Tuning a nanobody against a DinB-like protein

The target is a DinB-like domain-containing protein from Polymorphospora: MTTKCDKCGYGYHEVKSPELANRIRAFGPLFRGVLVGVDPRIVHRRPAPDEYSAIENVLHVADVMRQQHNRIWLMLVHDEPEVVPVPGDDSLVNAAYQNFDLETALDGLTEASTALADAIEDLRDEEWSYTAVLHFPYRSVRNIDWVVRDAIHEGVHHLIDTRRSLTP

The starting nanobody, numbered sequentially like the target: QVQLVESGGGLVQPGGRLRLSCAASGFRGIIEWMQWYRQSPGTERELVAAIRTFDGETDYGDSVKGRFTISRDNAKTTVYLEMNSLKPEDTATYYCSAVRYWKMYWGRGTQVTVSS

Backbone model:
């Protein structure tokens, strides 16, 4: 079974468990490094009507980190909770994201990523197997290991999209 | 300008087979999931099959497990649904779906009718 993303090159099972928290924590600096010195008009520009701008990608990843952190918390405190669908609201629909300050967005990503990474470092070995019923993109039973690795994939995916958004 | 175009639907007898295709175009980045859903009149839309682009992980609705197979063409942004051992209960409009940035995009659907 192949576990490699065709577009991003990310292999879902490529990251070893001890490194997972470090990968999550790195997204703040990684996004900041890509966006340092970039013209604010380019940072806020959508490269196409259905594509995120760089700042929208930053905001989206911050939301992913917060949602996955919340899911892990619920999975630790309840037995296989049914997680009510929290909208991964399409930020392309919300024009308010277009007016967000980049530094505030990057700080938010760093804060969310750090909080999730800290929670991951505190997990006991048996907790990685705790489950929940999740609803996005469809209803499925997932464990904490999956939730953490999915957060990393989202971060990597959107970092690539951020770089692409900077090209006219 | 993003588009999902389904094809391959039609009329087939019970026990027969069909292959649905969905071509995705206009996406400038990674599509995270490709999925098939179906809906019969008077029912809610239900998941038939899903494939995650990242690792090729697949999943299926309980009523189609072992009979349907989702796959994708690595050279194109096309996803397929191989439907075997078709039953009258499989009669529905089949929709292709793509997931990007937590937004779900939908095709217009293709009709599958299983009737003797």

All structures and outcomes here are computed predictions, not experimental measurements.

Problem: If the binder carries I30->Y/R52->Y, does its predicted binding get stronger?

Solution: No, it weakens. In the starting design, CDR1's I30 rests against target K7 and H157, and CDR2's R52 against target Y12 and W146. The variant has no reliable pose to explain the loss, and the start remains the running best.

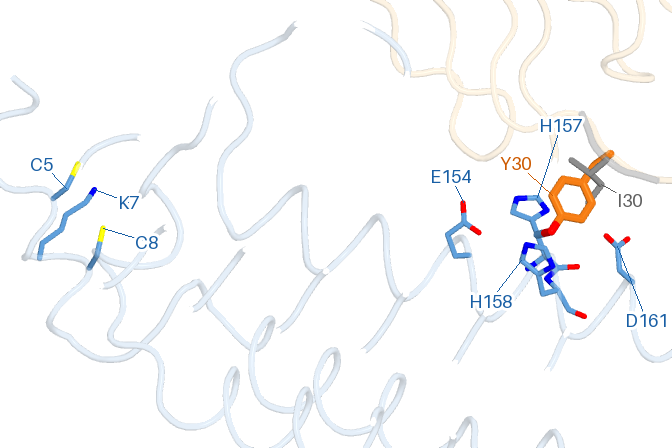
I30->Y near target K7 and H157, with the old side chain gray, the new one orange and target residues blue. Only one of the repeated predictions is pictured each time, with dashes for its possible hydrogen bonds; the description keeps to bonds found in a majority of the models.

Problem: Does I30->Y/E32->K/R52->Y gain or lose predicted affinity relative to the running best?

Solution: It gains a great deal and becomes the running best. In CDR1, E32 sits uncomfortably near the target's like-charged E154, whereas K32 forms salt bridges with both D150 and E154. Binder Y30 now hydrogen-bonds to target H153 and lies against H157, while binder Y52 touches W146 and hydrogen-bonds to D150. Only E32->K separates this variant from the previous one, so turning repulsion into attraction appears decisive, at least alongside these tyrosines.

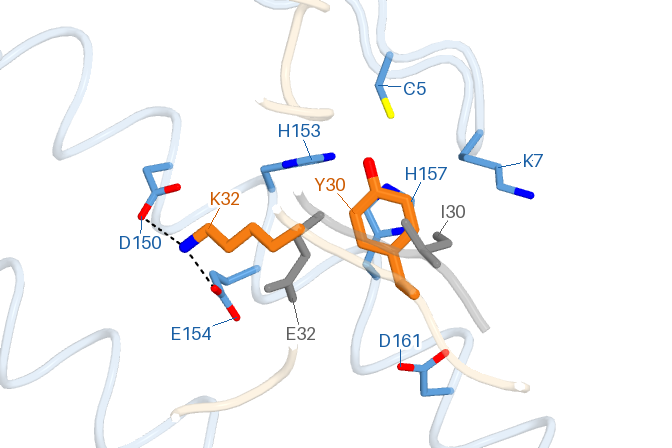
I30->Y and E32->K beside target D150, H153, E154 and H157.

Problem: Is the R28->G variant modelled as a tighter or looser binder?

Solution: Tighter, so the swap carries forward. In CDR1, R28 leans on target E51 and hydrogen-bonds to the backbone of P47. Glycine gives up both but keeps the binder's backbone hydrogen bonds to target E51 and R164. The contacts don't explain the gain, though glycine may let the loop settle more easily.

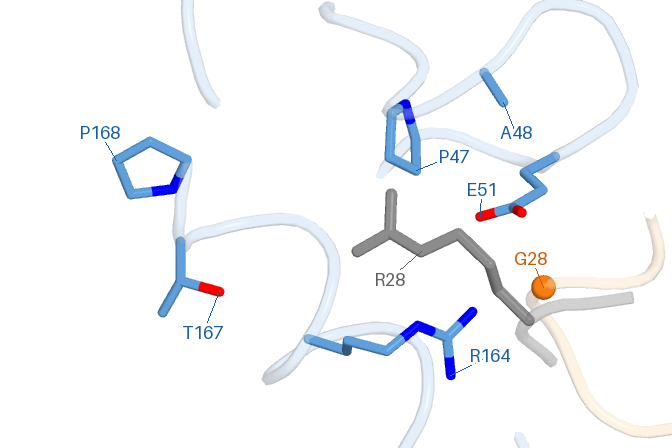
R28->G near target P47, E51 and R164.

Problem: What is the call on D55->S: keep, cut or indifferent?

Solution: Cut; predicted binding worsens sharply. CDR2's D55 lies against target T3, and the shorter, uncharged serine leaves no trustworthy pose. That modest contact hardly accounts for so large a loss.

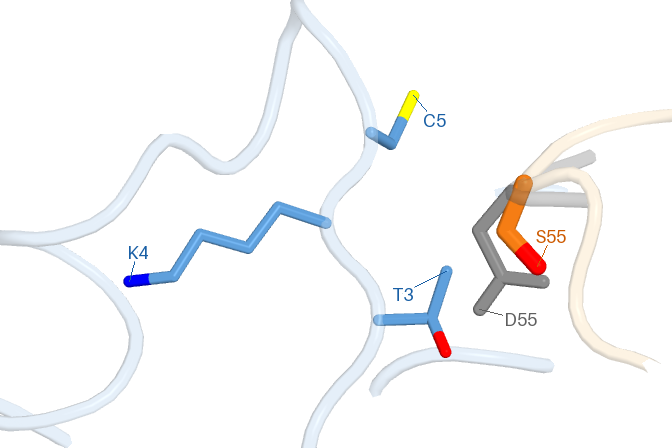
D55->S overlaid on the earlier pose, near target T3, K4 and C5.

Problem: Is the computed effect of F54->A/W102->G on affinity positive, negative or null?

Solution: Strongly negative. CDR2's F54 touches target H153 and H157, and alanine keeps only H153. CDR3's W102 hydrogen-bonds to target H60 and nestles against H60, D63 and V64, whereas glycine merely grazes F136. The pose shifts too. Losing the broad indole ring is a plausible cause, but the swaps come together.

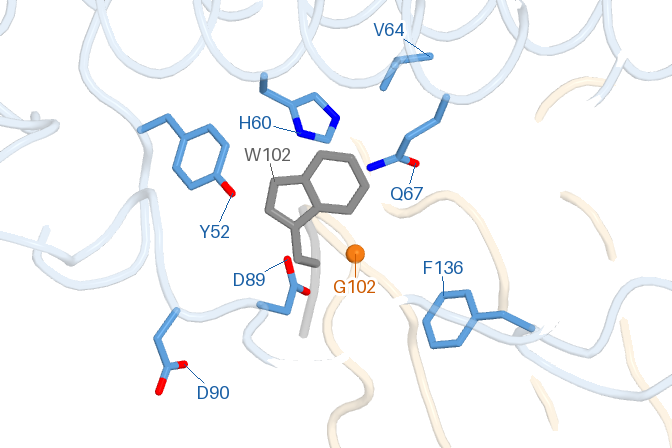
W102->G near target H60, V64 and F136.

Problem: Is Y30->R/A50->I expected to hold the target more firmly than the running best does?

Solution: No, far less firmly, and without a dependable pose. In the running best, Y30 lies across target H157 and H158, and CDR2's A50 meets target Y138. Arginine removes an aromatic ring and isoleucine adds bulk, and either could be responsible.

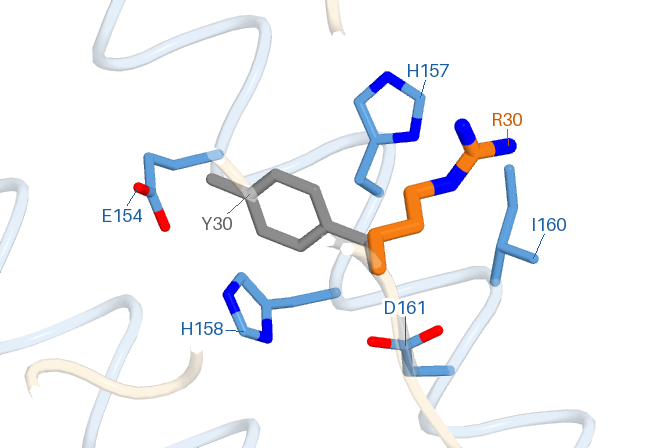
Y30->R overlaid on the earlier pose, near target E154, H157, H158 and D161.

Problem: Would G29->S/D59->M/K103->R strengthen predicted binding?

Solution: No, it would weaken it greatly. CDR1's G29 brushes target E51, D161 and R164, CDR2's D59 rests on target Y138, and CDR3's K103 has no consistent partner. The model cannot place the variant with confidence, and no single swap can be blamed.

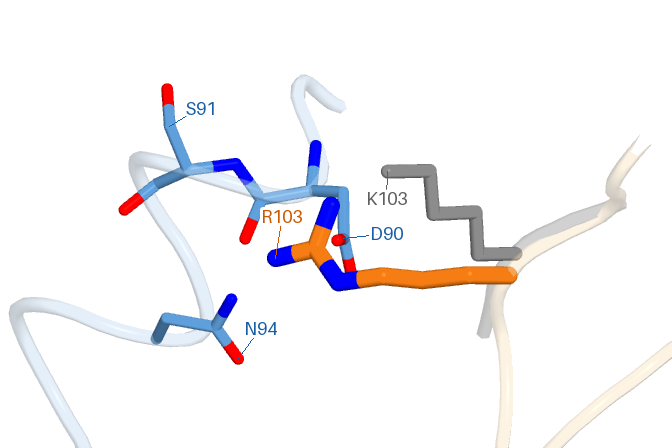
K103->R overlaid on the earlier pose, near target D90, S91 and N94.

Problem: Does G26->D/G28->L/Y30->P gain or lose computed affinity?

Solution: It loses heavily, with no convincing pose. Of these CDR1 residues, G26 skims target E51, G28 makes backbone hydrogen bonds to target E51 and R164, and Y30 makes one to target D161. Replacing glycines restricts a loop, and proline lacks a backbone NH, so the swaps may jointly distort this stretch.

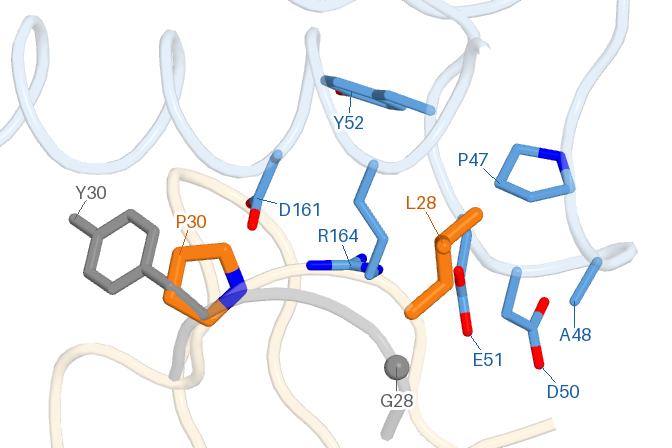
G28->L and Y30->P overlaid on the earlier pose, near target E51, D161 and R164.

Problem: Relative to the running best, is A50->V predicted to bind more tightly or more loosely?

Solution: Much more loosely. Valine still touches target Y138, as alanine does, but binder M104 loses target P137, binder Y101 loses E51, and binder V2 loses D50. The branched side chain probably fits poorly and nudges the nanobody away from other partners.

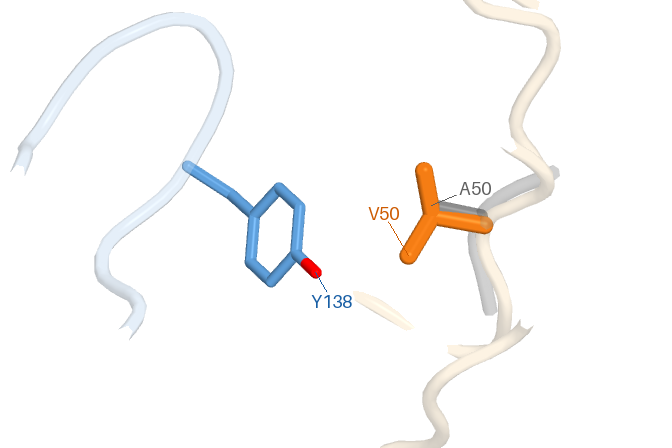
A50->V beside target Y138.

Problem: Keep, cut or indifferent on G26->W?

Solution: Cut; modelled binding falls steeply. The binder's G26 makes only glancing contact with target E51, and tryptophan yields no credible pose. Contacts say little here, but the loop may need glycine's flexibility.

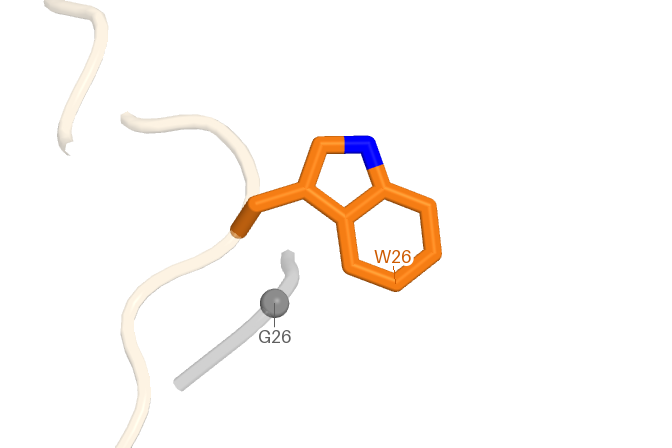
G26->W, with no target residue close enough to draw.

Problem: Is the predicted effect of G56->P/D59->G/Y101->H positive, negative or null?

Solution: Negative, by a wide margin. CDR2's G56 has no lasting target contact, and binder D59 rests on target Y138. CDR3's Y101 fits against target E51, Y52 and H158 and hydrogen-bonds to the backbone of that Y52. Histidine may not reach as far, but with several swaps and no reliable pose, the cause stays open.

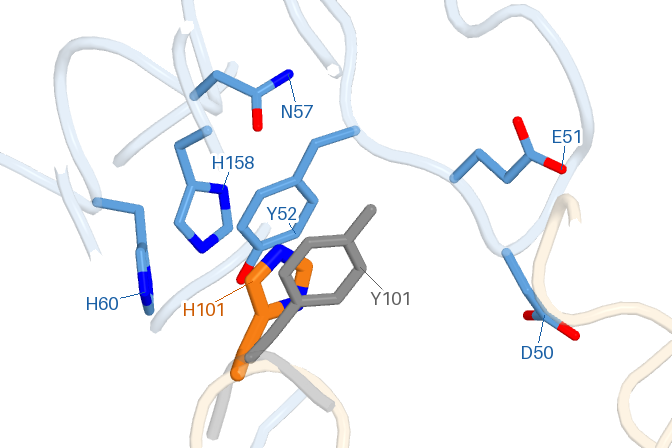
Y101->H overlaid on the earlier pose, near target E51, Y52 and H158.

Problem: Does A50->L/D55->T/K103->D leave the target more firmly bound in the model?

Solution: No, much less firmly, and the pose is uncertain. The swaps enlarge the residue facing target Y138, neutralize the one touching target T3, and reverse a charge with no regular partner. Changes at binder positions 50 and 55 have each hurt alone, so both are suspects.

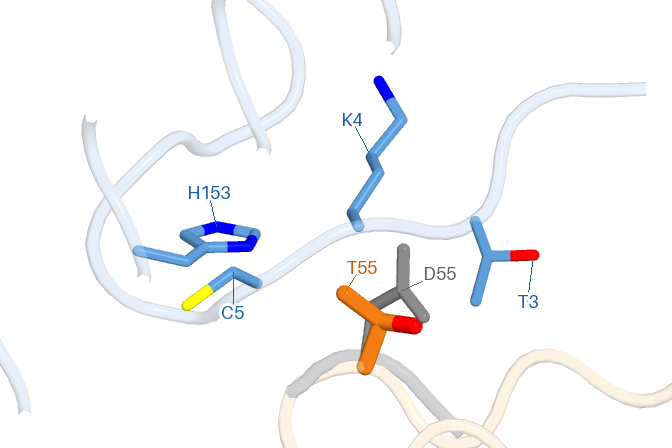
D55->T overlaid on the earlier pose, near target T3, K4 and C5.

Problem: If the binder carries D59->N/Y101->I/Y105->T, is binding expected to get stronger?

Solution: No, it gets far weaker, with no settled pose. Binder D59 loses its charge beside target Y138, and CDR3's Y105, which only brushes target D50, shrinks. Isoleucine at 101 cannot supply tyrosine's hydrogen bond to target Y52, a possible cause that this variant does not isolate.

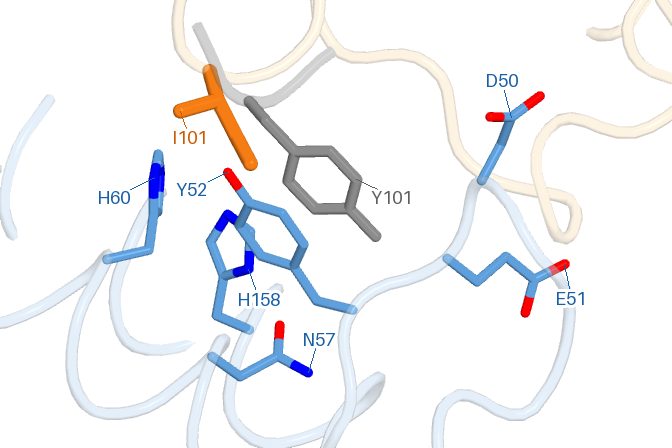
Y101->I overlaid on the earlier pose, near target E51, Y52 and H158.

Problem: Does F54->A/T58->I gain or lose predicted affinity against the running best?

Solution: It gains, and both swaps carry forward. Binder A54 gives up phenylalanine's contact with target H157 but keeps H153, touches Y12 and makes a backbone-to-backbone hydrogen bond with C5. Binder D59 also gains a hydrogen bond to target Y138. Neither threonine nor isoleucine at CDR2 position 58 steadily touches the target. A smaller residue 54 may let the loop move closer, though the credit cannot be divided. The result also points to W102->G as the likelier trouble in the earlier pairing.

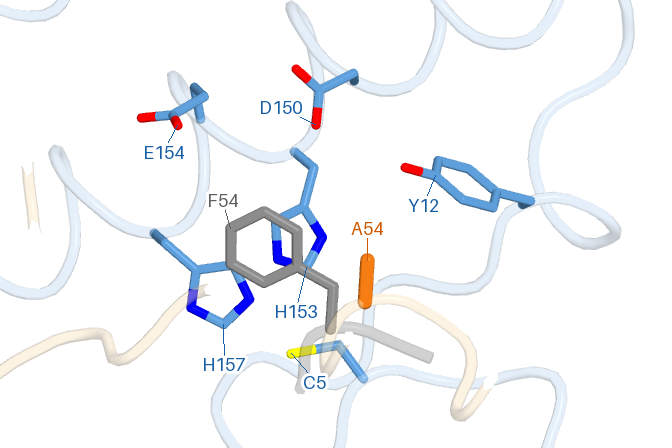
F54->A near target C5, Y12, H153 and H157.

Problem: Is A50->V/W102->G/M104->Q computed to be a tighter or looser binder?

Solution: Far looser. Binder V50 still meets target Y138, but G102 abandons tryptophan's hold on target H60, D63 and V64. CDR3's M104 lies against target F136 and P137, while polar glutamine scarcely reaches P137. Shedding that nonpolar contact probably hurts, although A50->V is already damaging alone.

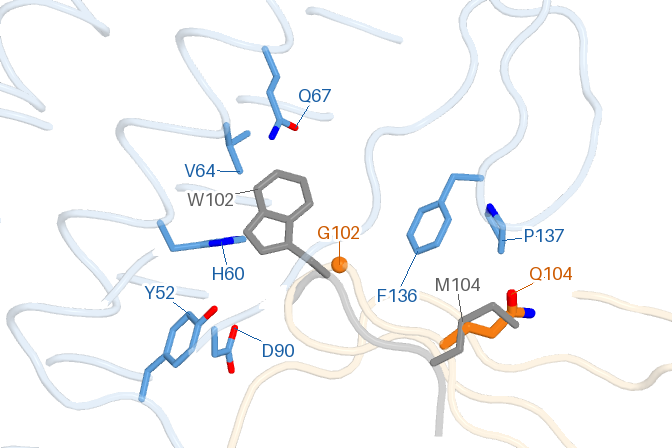
W102->G and M104->Q near target H60, V64, F136 and P137.

Problem: What is the call on G28->R: keep, cut or indifferent?

Solution: Cut; predicted binding is much worse. Arginine regains its contacts with target P47 and E51, and binder R100 recovers a salt bridge to E51, while binder Y30 loses target H158. The added contacts don't explain the drop, but both directions of this swap favor glycine.

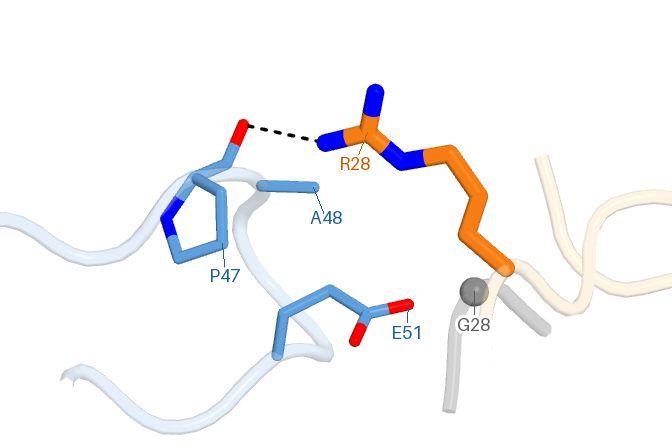
G28->R near target P47, A48 and E51.

Problem: Is the modelled effect of Y30->Q on affinity positive, negative or null?

Solution: Sharply negative. Binder Y30 hydrogen-bonds to target H153 and spreads over H153, H157 and H158. Glutamine can also hydrogen-bond, yet gives no reliable pose, suggesting that the flat aromatic ring matters against these histidines.

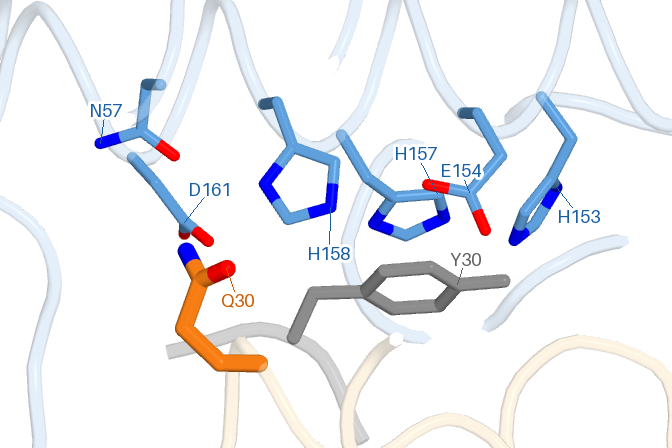
Y30->Q overlaid on the earlier pose, near target H153, H157 and H158.

The best design overall carries R28->G/I30->Y/E32->K/R52->Y/F54->A/T58->I. It has a confidently modelled interface and is predicted to bind far better than the start: QVQLVESGGGLVQPGGRLRLSCAASGFGGYIKWMQWYRQSPGTERELVAAIYTADGEIDYGDSVKGRFTISRDNAKTTVYLEMNSLKPEDTATYYCSAVRYWKMYWGRGTQVTVSS

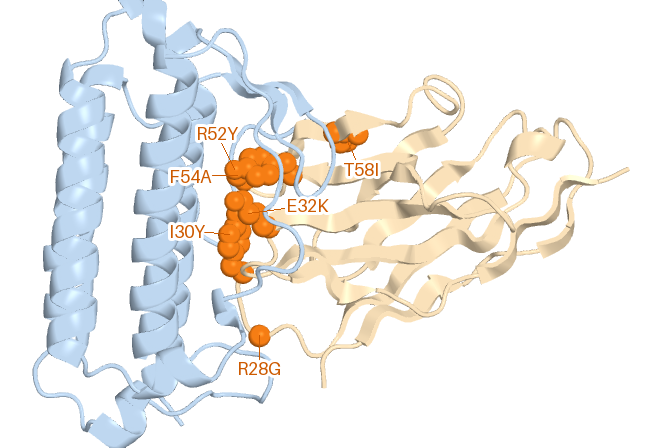
The final complex, with the target pale blue, the binder pale orange and side chains that differ from the start as orange spheres.

So what does this target want? The predictions most clearly favor a positive charge at binder position 32, facing target D150 and E154. They favor tyrosine at 30 against the target's histidines, and the best design adds tyrosine at 52 beside target W146 and D150. In CDR3 they lean toward large aromatics, Y101 by target Y52 and H158 and W102 by target H60 and V64, though neither is tested alone. Target F136, P137 and Y138 are covered by the binder's largely nonpolar W33, L47, A50, V99 and M104.

Elsewhere the predictions favor small residues: glycine at binder positions 26 and 28, alanine at 50 and, with isoleucine at 58, alanine at 54. They favor keeping aspartate at 55. They argue against an acid at 32, extra bulk at 26, 28 or 50, and stripping the interface of its aromatics at 30, 101 and 102.